# Mutational analysis of an antibody Fv designed against β-L-arabinobiosidase

The target is a portion of β-L-arabinobiosidase (HypBA2) from Bifidobacterium longum subsp. longum. The site considered here spans several β-strands and nearby loops, and mixes charged, polar and hydrophobic side chains.

Target sequence: TNVDSASKSTTNVAKDADVTGTTYAEKDTNYPAKNAVDGKTVMESFWGTKGSENKTDTLNIKFKDGKQKIDDIRLYFYQSSSSQTISGYAEPANYKLEYQKDDGTWAPIADQVRTPNYAGANYNRIQFTPVETTTIRVTFTPQAGMAVGVKEIEAYNT

Starting Fv: VH: QVQLVQSGAEVKKPGASVKVSCKAFGYTFTGHYLHWVRQAPGQGLEWVGWINPNSGDTNYAQKFQGRVTMTRDTSISTAYMELSRLRSDDTAVYYCARVRWGYDAFDIWGQGTMVTVSS VL: DIQMTQSPSSVSASVGDRVTIACRASQSISSYLNWYQQRPGKAPQLLIYAASSLQSGVPSRFSGSGSGTDFTLTINSLQPEDFATYYCQQSYWTPWTFGGGTKLEIK

This is the structural model for those sequences.
């Protein structure tokens, strides 16, 4: 068939992705990177950067089914609350989204529409001009004195 | 027309404070971070910090920590930078600038506010 | 902090010349490298974002290249309005930092 039959899917292509390229200090072994792609957005299942000596930490998501067309990323952050607080975690001050080009170099995902337009405590939807890639990465700048927890990252072709 | 319009020039004595305003036009004020950048006469550009106008969260360069306060009033789409305990080496043009998500670049700059600190 | 080293600090050139300005980061900044033009007495204006993408309204004689630590701004066929100071700037992490600038002067 032609390009018009290219897969459009409500399937989260980041689920069970290879996260071994993720960079962070591995001090918080209770909250490994795989928790960000396990399909669960509950408070107990998140990737945590507590104990990291890095100024930023990067979550690397290599899609299990190879190259995908995506235009929609959803990020779910761990948020400290009055009902449950794991000490030292809060949503990031900022996050950067990149995709890997065919030549192996990284490029920012351009023309993003973020809902909300800041790092929201739980759900963040980022829509953009479609890219075709095998791998995305997200680099987080924490709030002062805090670490970042990512409950889930999802990627779609909508 | 998208623009950032800053308050007028200020002359201050050492030890005083200055508060510079930056009013946004033509875009959703809370939809973009605002940064402050300064430039001493004949010198390069120096980053001071940012404010998220939606939440009020800030981040300051370590050099200014303890002397700078960035605030905003969302009802009038205006950001402010206050620098205290001024010294002669704070003499500079102070710019506000808008950041656009994705490529994280300063796509709109205010016209600048000259702050002169002299005895 | 990420240091941005910009060279040359000044260059004399004639209308019609090709000029190349280099910018080096002290550590990888991916493609988060921006270029600004500042005319005397004016605020800086964005020329290039994401290392190589032209900002809307910028003439095609401007181009950017590089990734990681080494970046280049090229101006083909200089025009009289291009005589200004140029700054590179990294936006990878805070504090966001600028190169020292390159003053482009008419010969």
């Amino acid at each position: 068939t032609n390009v018009d039959s290219a897969s459009k899917s409500t399937t989260n292509v980041a689920k069970d992705a290879d996260v071994t390229g993720t960079t962070y200090a591995e001090k918080d072994t209770n909250y490994p990177a795989k928790n960000a792609v396990d399909g669960k957005t509950v408070m107990e299942s998140f990737w945590g950067t507590k104990g990291s000596e890095n100024k930023t930490d990067t979550l690397n998501i290599k899609f299990k089914d190879g190259k995908q067309k995506i235009d929609d990323i959803r990020l779910y952050f761990y948020q400290s609350s009055s009902s449950q607080t794991i000490s030292g975690y809060a949503e990031p001050a900022n996050y950067k989204l990149e995709y890997q080009k065919d030549d192996g170099t990284w490029a920012p995902i351009a023309d993003q529409v973020r809902t909300p337009n800041y790092a929201g405590a739980n759900y963040n939807r980022i829509q953009f001009t479609p890219v075709e890639t095998t791998t995305i990465r997200v680099t987080f700048t924490p709030q002062a004195g805090m670490a970042v927890g990512v409950k889930e990252i999802e990627a779609y072709n909508t | 027309q998208v623009q950032l319009v800053q308050s007028g020039a200020e002359v201050k004595k050492p030890g005083a404070s200055v508060k510079v305003s930056c009013k946004a036009f033509g875009y959703t004020f809370t939809g973009h971070y605002l940064h402050w950048v300064r430039q001493a006469p004949g010198q390069g550009l120096e980053w001071v910090g940012w404010i998220n106008p939606n939440s009020g969260d800030t981040n300051y360069a370590q050099k200014f920590q303890g002397r700078v306060t960035m605030t905003r009033d969302t009802s009038i789409s205006t950001a402010y930078m206050e620098l205290s305990r001024l010294r002669s080496d704070d003499t500079a043009v102070y710019y506000c600038a808008r950041v656009r998500w994705g490529y994280d670049a300063f796509d709109i700059w205010g016209q600048g506010t000259m702050v002169t600190v002299s005895s | 902090d990420i240091q941005m080293t910009q060279s040359p600090s000044s260059v004399s050139a004639s209308v019609g010349d090709r000029v190349t300005i280099a910018c080096r980061a002290s550590q990888s900044i991916s493609s988060y490298l921006n270029w600004y033009q500042q005319r005397p007495g004016k605020a800086p204006q964005l020329l290039i974002y994401a290392a190589s993408s032209l900002q809307s309204g910028v003439p095609s004689r401007f181009s950017g290249s590089g990734s990681g630590t080494d970046f280049t701004l090229t101006i083909n066929s200089l025009q009289p309005e291009d005589f200004a100071t140029y700054y590179c700037q990294q936006s990878y992490w805070t504090p966001w930092t600028f190169g020292g600038g390159t003053k482009l002067e008419i010969k």

Binder residues are labelled heavy or light and numbered sequentially along each chain, without a standard antibody scheme. All structures and changes in binding are computed, and none has been checked by experiment. Each variant is made from the working design, the best so far. Initially this is the starting Fv, which cannot be placed reliably on the target.

## Heavy G102S/light W93Y

Heavy G102S/light W93Y is predicted to leave the Fv as poor a binder as before. The mutations add a small hydroxyl side chain to CDR-H3 and shrink an aromatic ring in CDR-L3. The binding mode remains too uncertain to interpret, and neither is kept.

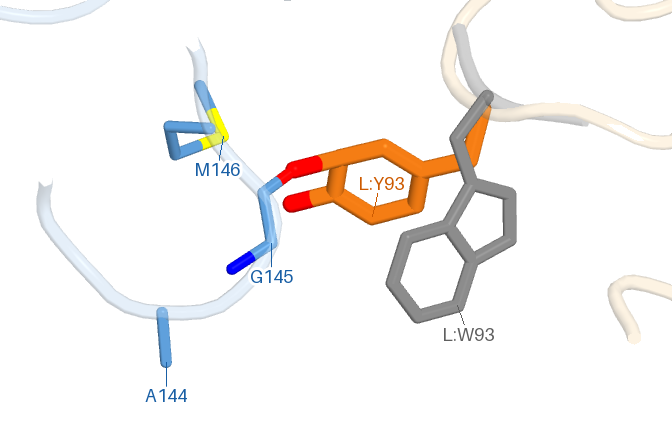
Light W93Y near target A144, G145 and M146, with the previous binder overlaid on the new pose, the old side chain gray, the new one orange and target residues blue. Only one of the repeated predictions is pictured each time, with dashes for its possible hydrogen bonds; the text counts only contacts that most of the models share.

## Light S31T/W93Y

Light S31T/W93Y is modelled as affinity-neutral. Pairing the same tyrosine with an extra methyl group in CDR-L1 again yields no well-defined complex, so the starting Fv remains the working design.

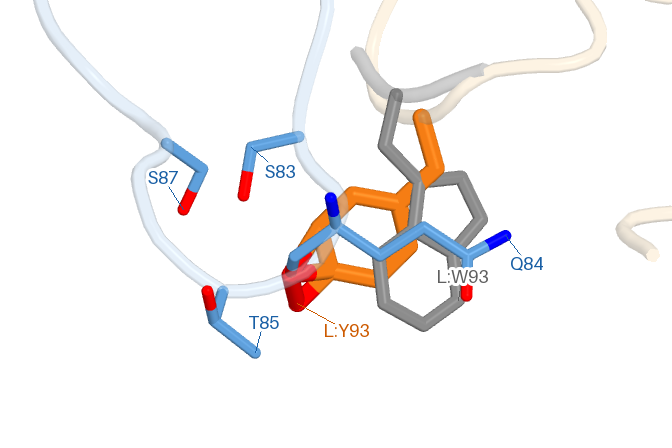
Light W93Y near target S83, Q84, T85 and S87, with the previous binder overlaid on the new pose.

## Heavy D57G

With heavy D57G, predicted engagement with the target intensifies greatly. The Fv now adopts a defined position, although the new CDR-H2 glycine makes no lasting contact. The benefit may therefore be indirect, arising from the loss of a negative charge or from a freer backbone. The mutation is carried forward.

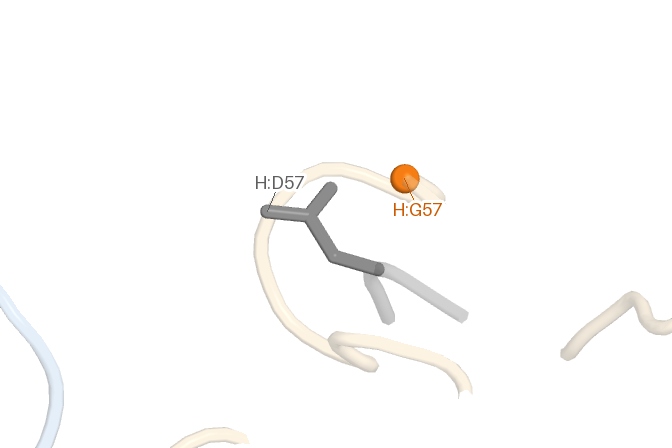
Heavy D57G, with no target residue near enough to be drawn.

## Heavy G57D/light Y92W/light W93Y

If heavy G57D/light Y92W/light W93Y is introduced, binding is expected to improve. In CDR-L3, light Y92 rests against target K96 alone, whereas the larger tryptophan also covers target E98 and T139. Light W93 only grazes target T56, while its tyrosine replacement lies against K55 and T56. The restored heavy D57 has no stable partner.

Elsewhere, heavy R100 gains a salt bridge to target D111 and light A50 meets target P108, while heavy W101 loses a hydrogen bond to the target N117 backbone. Broader CDR-L3 packing is a plausible source of the gain, but no mutation is isolated. All three enter the working design.

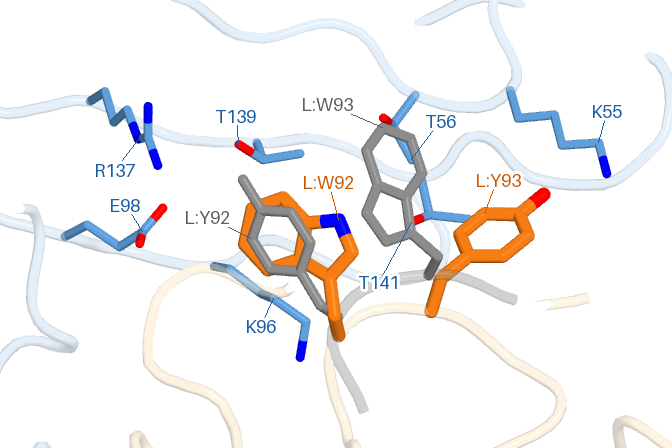
Light Y92W/W93Y with target K55, T56, K96, E98 and T139.

## Heavy D57G/light W92Y

Heavy D57G/light W92Y probably renders the Fv less potent in predicted binding. Heavy position 57 stays disengaged with either residue. Light Y92 retains target K96 but gives up E98 and T139, and light Y93 loses its packing against target K55 and T56. This suggests that the larger ring helps seat the loop. The variant is set aside.

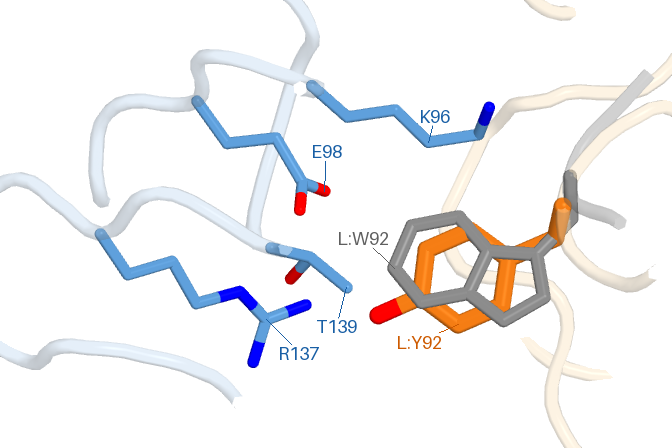
Light W92Y with target K96, E98, R137 and T139.

## Heavy W101V

Heavy W101V is computed to be affinity-enhancing. Both tryptophan and valine at this CDR-H3 position sit against target R114 and N117, so the contacts do not explain the gain. A compact, branched side chain may simply be easier to accommodate. Valine is carried forward.

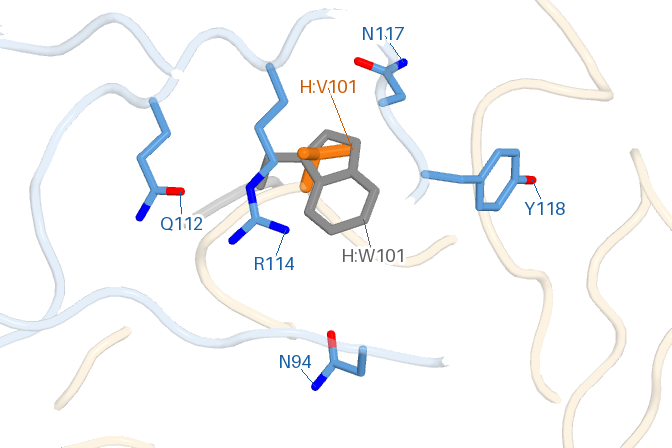
Heavy W101V with target N94, Q112, R114, N117 and Y118.

## Heavy V101W/light S30R/light W92Y

With heavy V101W/light S30R/light W92Y, modelled engagement fades sharply. In the working design, heavy V101 contacts target R114 and N117, light W92 lies on target K96 and T139, and light S30 in CDR-L1 hydrogen-bonds to target E98. Arginine could in principle pair with that glutamate, but no reliable complex emerges. The loss cannot be assigned to one mutation, and none is retained.

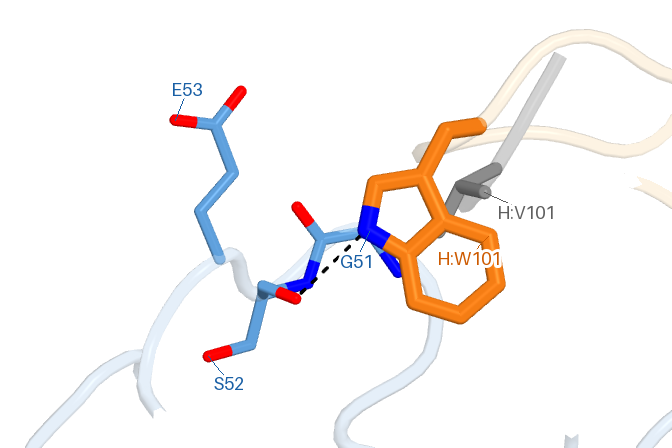
Heavy V101W near target G51, S52 and E53, with the previous binder overlaid on the new pose.

## Heavy H32Y/heavy V101W/light W92Y

Introducing heavy H32Y/heavy V101W/light W92Y is predicted to impair binding severely. In CDR-H1, heavy H32 brushes target N117 and Y118, whereas tyrosine brushes only N117, and the heavy G31 backbone loses its hydrogen bond to that asparagine. Light Y92 leaves target T139 and scarcely reaches K96.

Heavy W101 touches more of the target than valine does, adding N94, Y118 and a hydrogen bond to the N117 backbone. Wider contact at one position thus need not mean a better interface. The working design is unchanged.

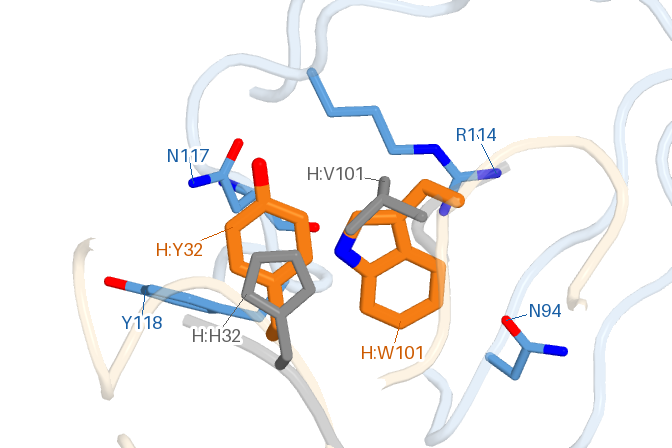
Heavy H32Y/V101W with target N94, R114, N117 and Y118.

## Heavy N52D/heavy V101W/light W92Y

Heavy N52D/heavy V101W/light W92Y is expected to make the Fv a far weaker binder. Heavy N52 in CDR-H2 rests against target Y118, where a charged aspartate could be costly to bury. However, the variant has no dependable binding mode, and the two reversions may account for the loss themselves. It is discarded.

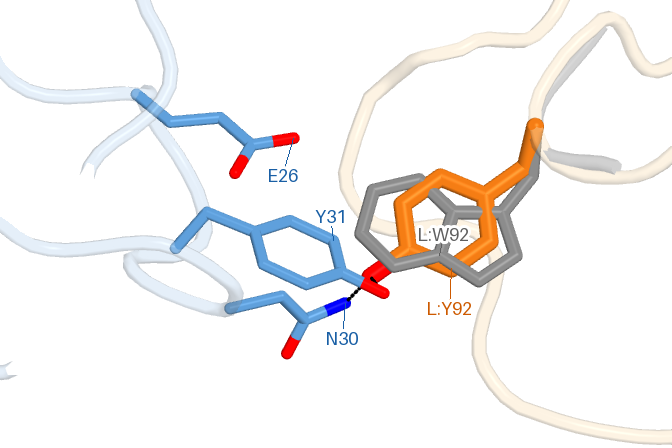
Light W92Y near target E26, N30 and Y31, with the previous binder overlaid on the new pose.

## Heavy V101W/light A50Y/light W92Y

Heavy V101W/light A50Y/light W92Y is modelled as strongly affinity-reducing. Light A50 in CDR-L2 sits against target P108, where a tyrosine ring might not fit. The Fv cannot be positioned with confidence, so crowding remains a conjecture, inseparable from the effect of the reversions. The working design stands.

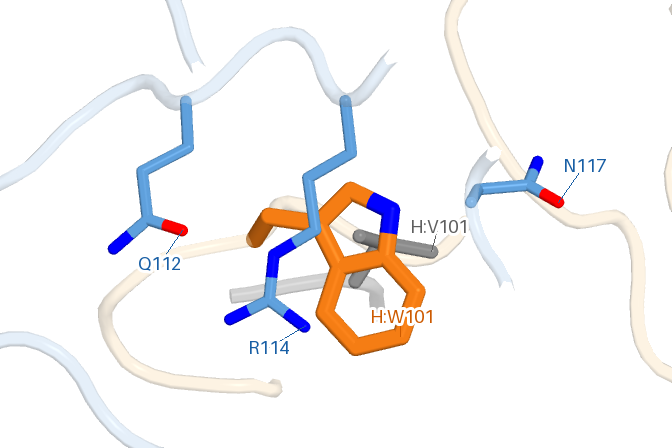
Heavy V101W with target Q112, R114 and N117.

## Heavy N54Y/heavy V101W/light W92Y

Predicted engagement falls steeply with heavy N54Y/heavy V101W/light W92Y. A bulky ring replaces the CDR-H2 amide that lies against target Y118, the complex becomes ill-defined, and the variant is dropped. Every variant combining heavy V101W with light W92Y fares far worse, which points to that shared pair and leaves the accompanying mutations individually untested.

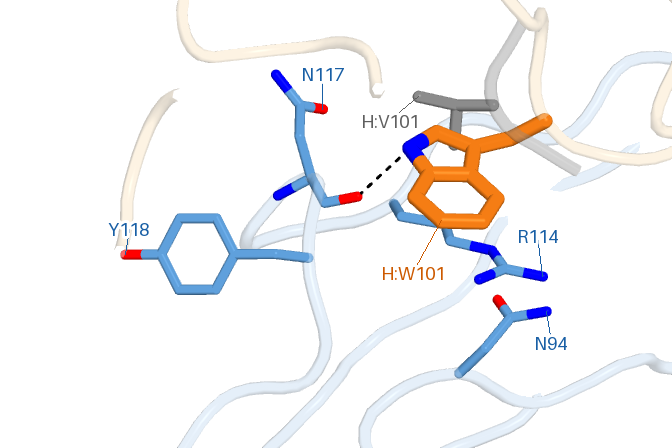
Heavy V101W with target N94, R114, N117 and Y118.

## Heavy D57N/light W96Y

If heavy D57N/light W96Y is introduced, the computed verdict is improved binding. Heavy D57 only skims target Q143, but asparagine, which can both donate and accept, hydrogen-bonds to it. In CDR-L3, light W96 has no persistent contact, whereas tyrosine hydrogen-bonds to target N94.

Heavy H32 also gains a hydrogen bond to target N117, and heavy Y103 exchanges packing against target A110 for a bond to the I109 backbone. Better polar pairing likely underlies the gain, though the share of each mutation is unknown. Both are kept.

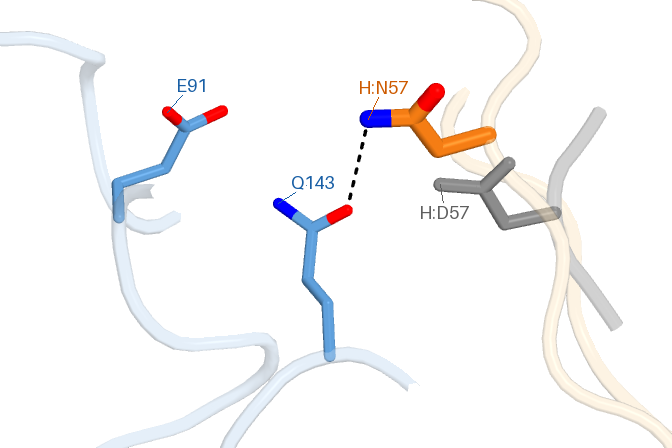
Heavy D57N with target E91 and Q143.

## Heavy V101H/G102A

Heavy V101H/G102A is predicted to leave the Fv about equally potent. Histidine keeps valine's contact with target N117 but trades R114 for Y118. Alanine settles against target Q112, where glycine only grazes K96, Q112 and R114.

Hydrogen bonding to target Y118 passes from heavy N54 to heavy N52 and the heavy T30 backbone, while heavy Y33 loses its bond to the target A93 backbone. Gains and losses appear to cancel, and the mutations are not adopted.

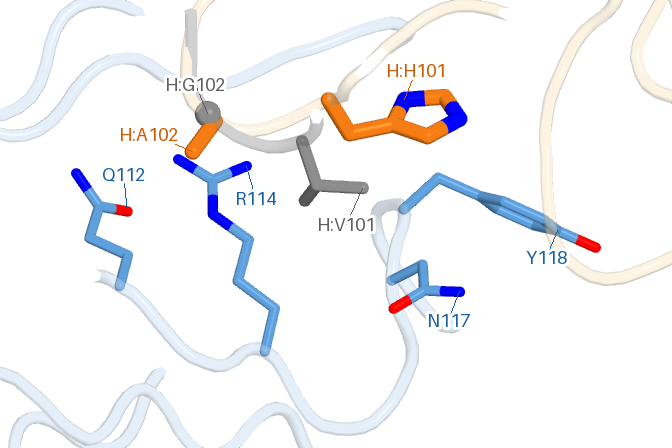
Heavy V101H/G102A with target Q112, R114, N117 and Y118.

## Light Y93T/T94Y

Light Y93T/T94Y is computed to be slightly affinity-enhancing. The swap moves the aromatic ring one step along CDR-L3. Light T93 keeps only a faint touch on target K55 and T56, where tyrosine packs. In return, the marginal contact of light T94 with target T141 gives way to a tyrosine that lies against target N94 and T141, hydrogen-bonds to N94, and bonds through its backbone to K55. This trade may explain why the gain is small. Both mutations are kept.

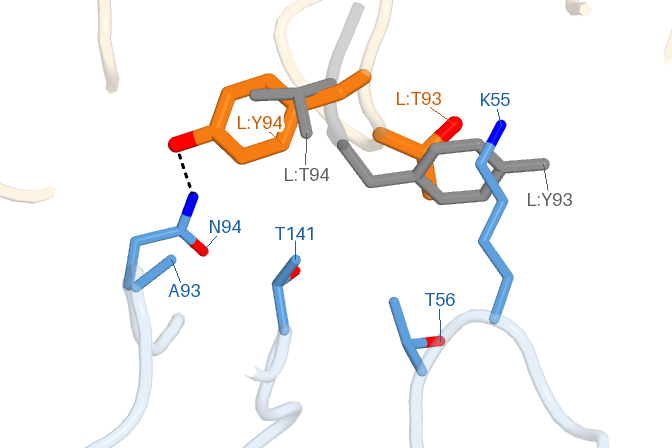
Light Y93T/T94Y with target K55, T56, A93, N94 and T141.

## The resulting design and what the target favors

The best design overall carries heavy D57N/W101V and light Y92W/W93T/T94Y/W96Y. It is predicted to bind far better than the starting Fv, through a confidently modelled interface.

Final Fv: VH: QVQLVQSGAEVKKPGASVKVSCKAFGYTFTGHYLHWVRQAPGQGLEWVGWINPNSGNTNYAQKFQGRVTMTRDTSISTAYMELSRLRSDDTAVYYCARVRVGYDAFDIWGQGTMVTVSS VL: DIQMTQSPSSVSASVGDRVTIACRASQSISSYLNWYQQRPGKAPQLLIYAASSLQSGVPSRFSGSGSGTDFTLTINSLQPEDFATYYCQQSWTYPYTFGGGTKLEIK

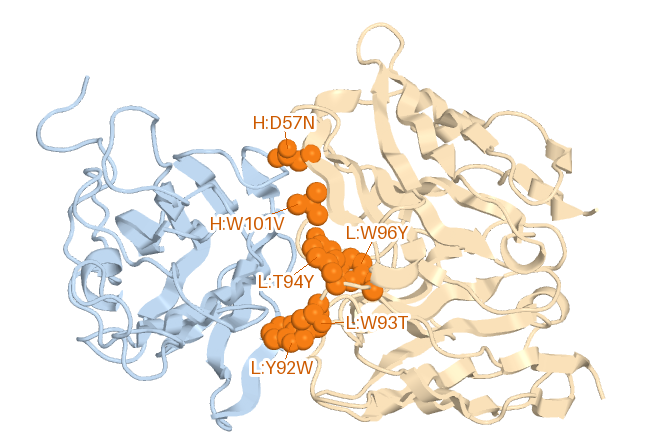
The whole final complex, with the target pale blue, the binder pale orange and side chains that differ from the start as orange spheres.

The predictions favor aromatic side chains across the target's strands: light Y32 on target K96, E98 and P108, light W92 on target K96 and T139, and light Y94 on target N94 and T141. The backbones of light S91 and W92 also hydrogen-bond to target K96. Heavy Y103 packs against target P108 and Q112 and bonds to the backbone of the adjoining loop.

Around these rings, the models favor neutral hydrogen-bonding partners: heavy H32 for target N117, heavy Y33 for the target A93 backbone, heavy N54 for target Y118, heavy N57 for target Q143 and light S30 for target E98. Light Y96 belongs to a favorable pair of mutations, although its bond to target N94 is not evident in the final complex.

At heavy position 101, valine is preferred to tryptophan, and histidine is tolerated alongside heavy A102. Aspartate at heavy position 57 appears less favorable than glycine or asparagine in the backgrounds tried. The combination that the predictions most consistently disfavor is a bulky tryptophan at heavy position 101 with the smaller tyrosine at light position 92.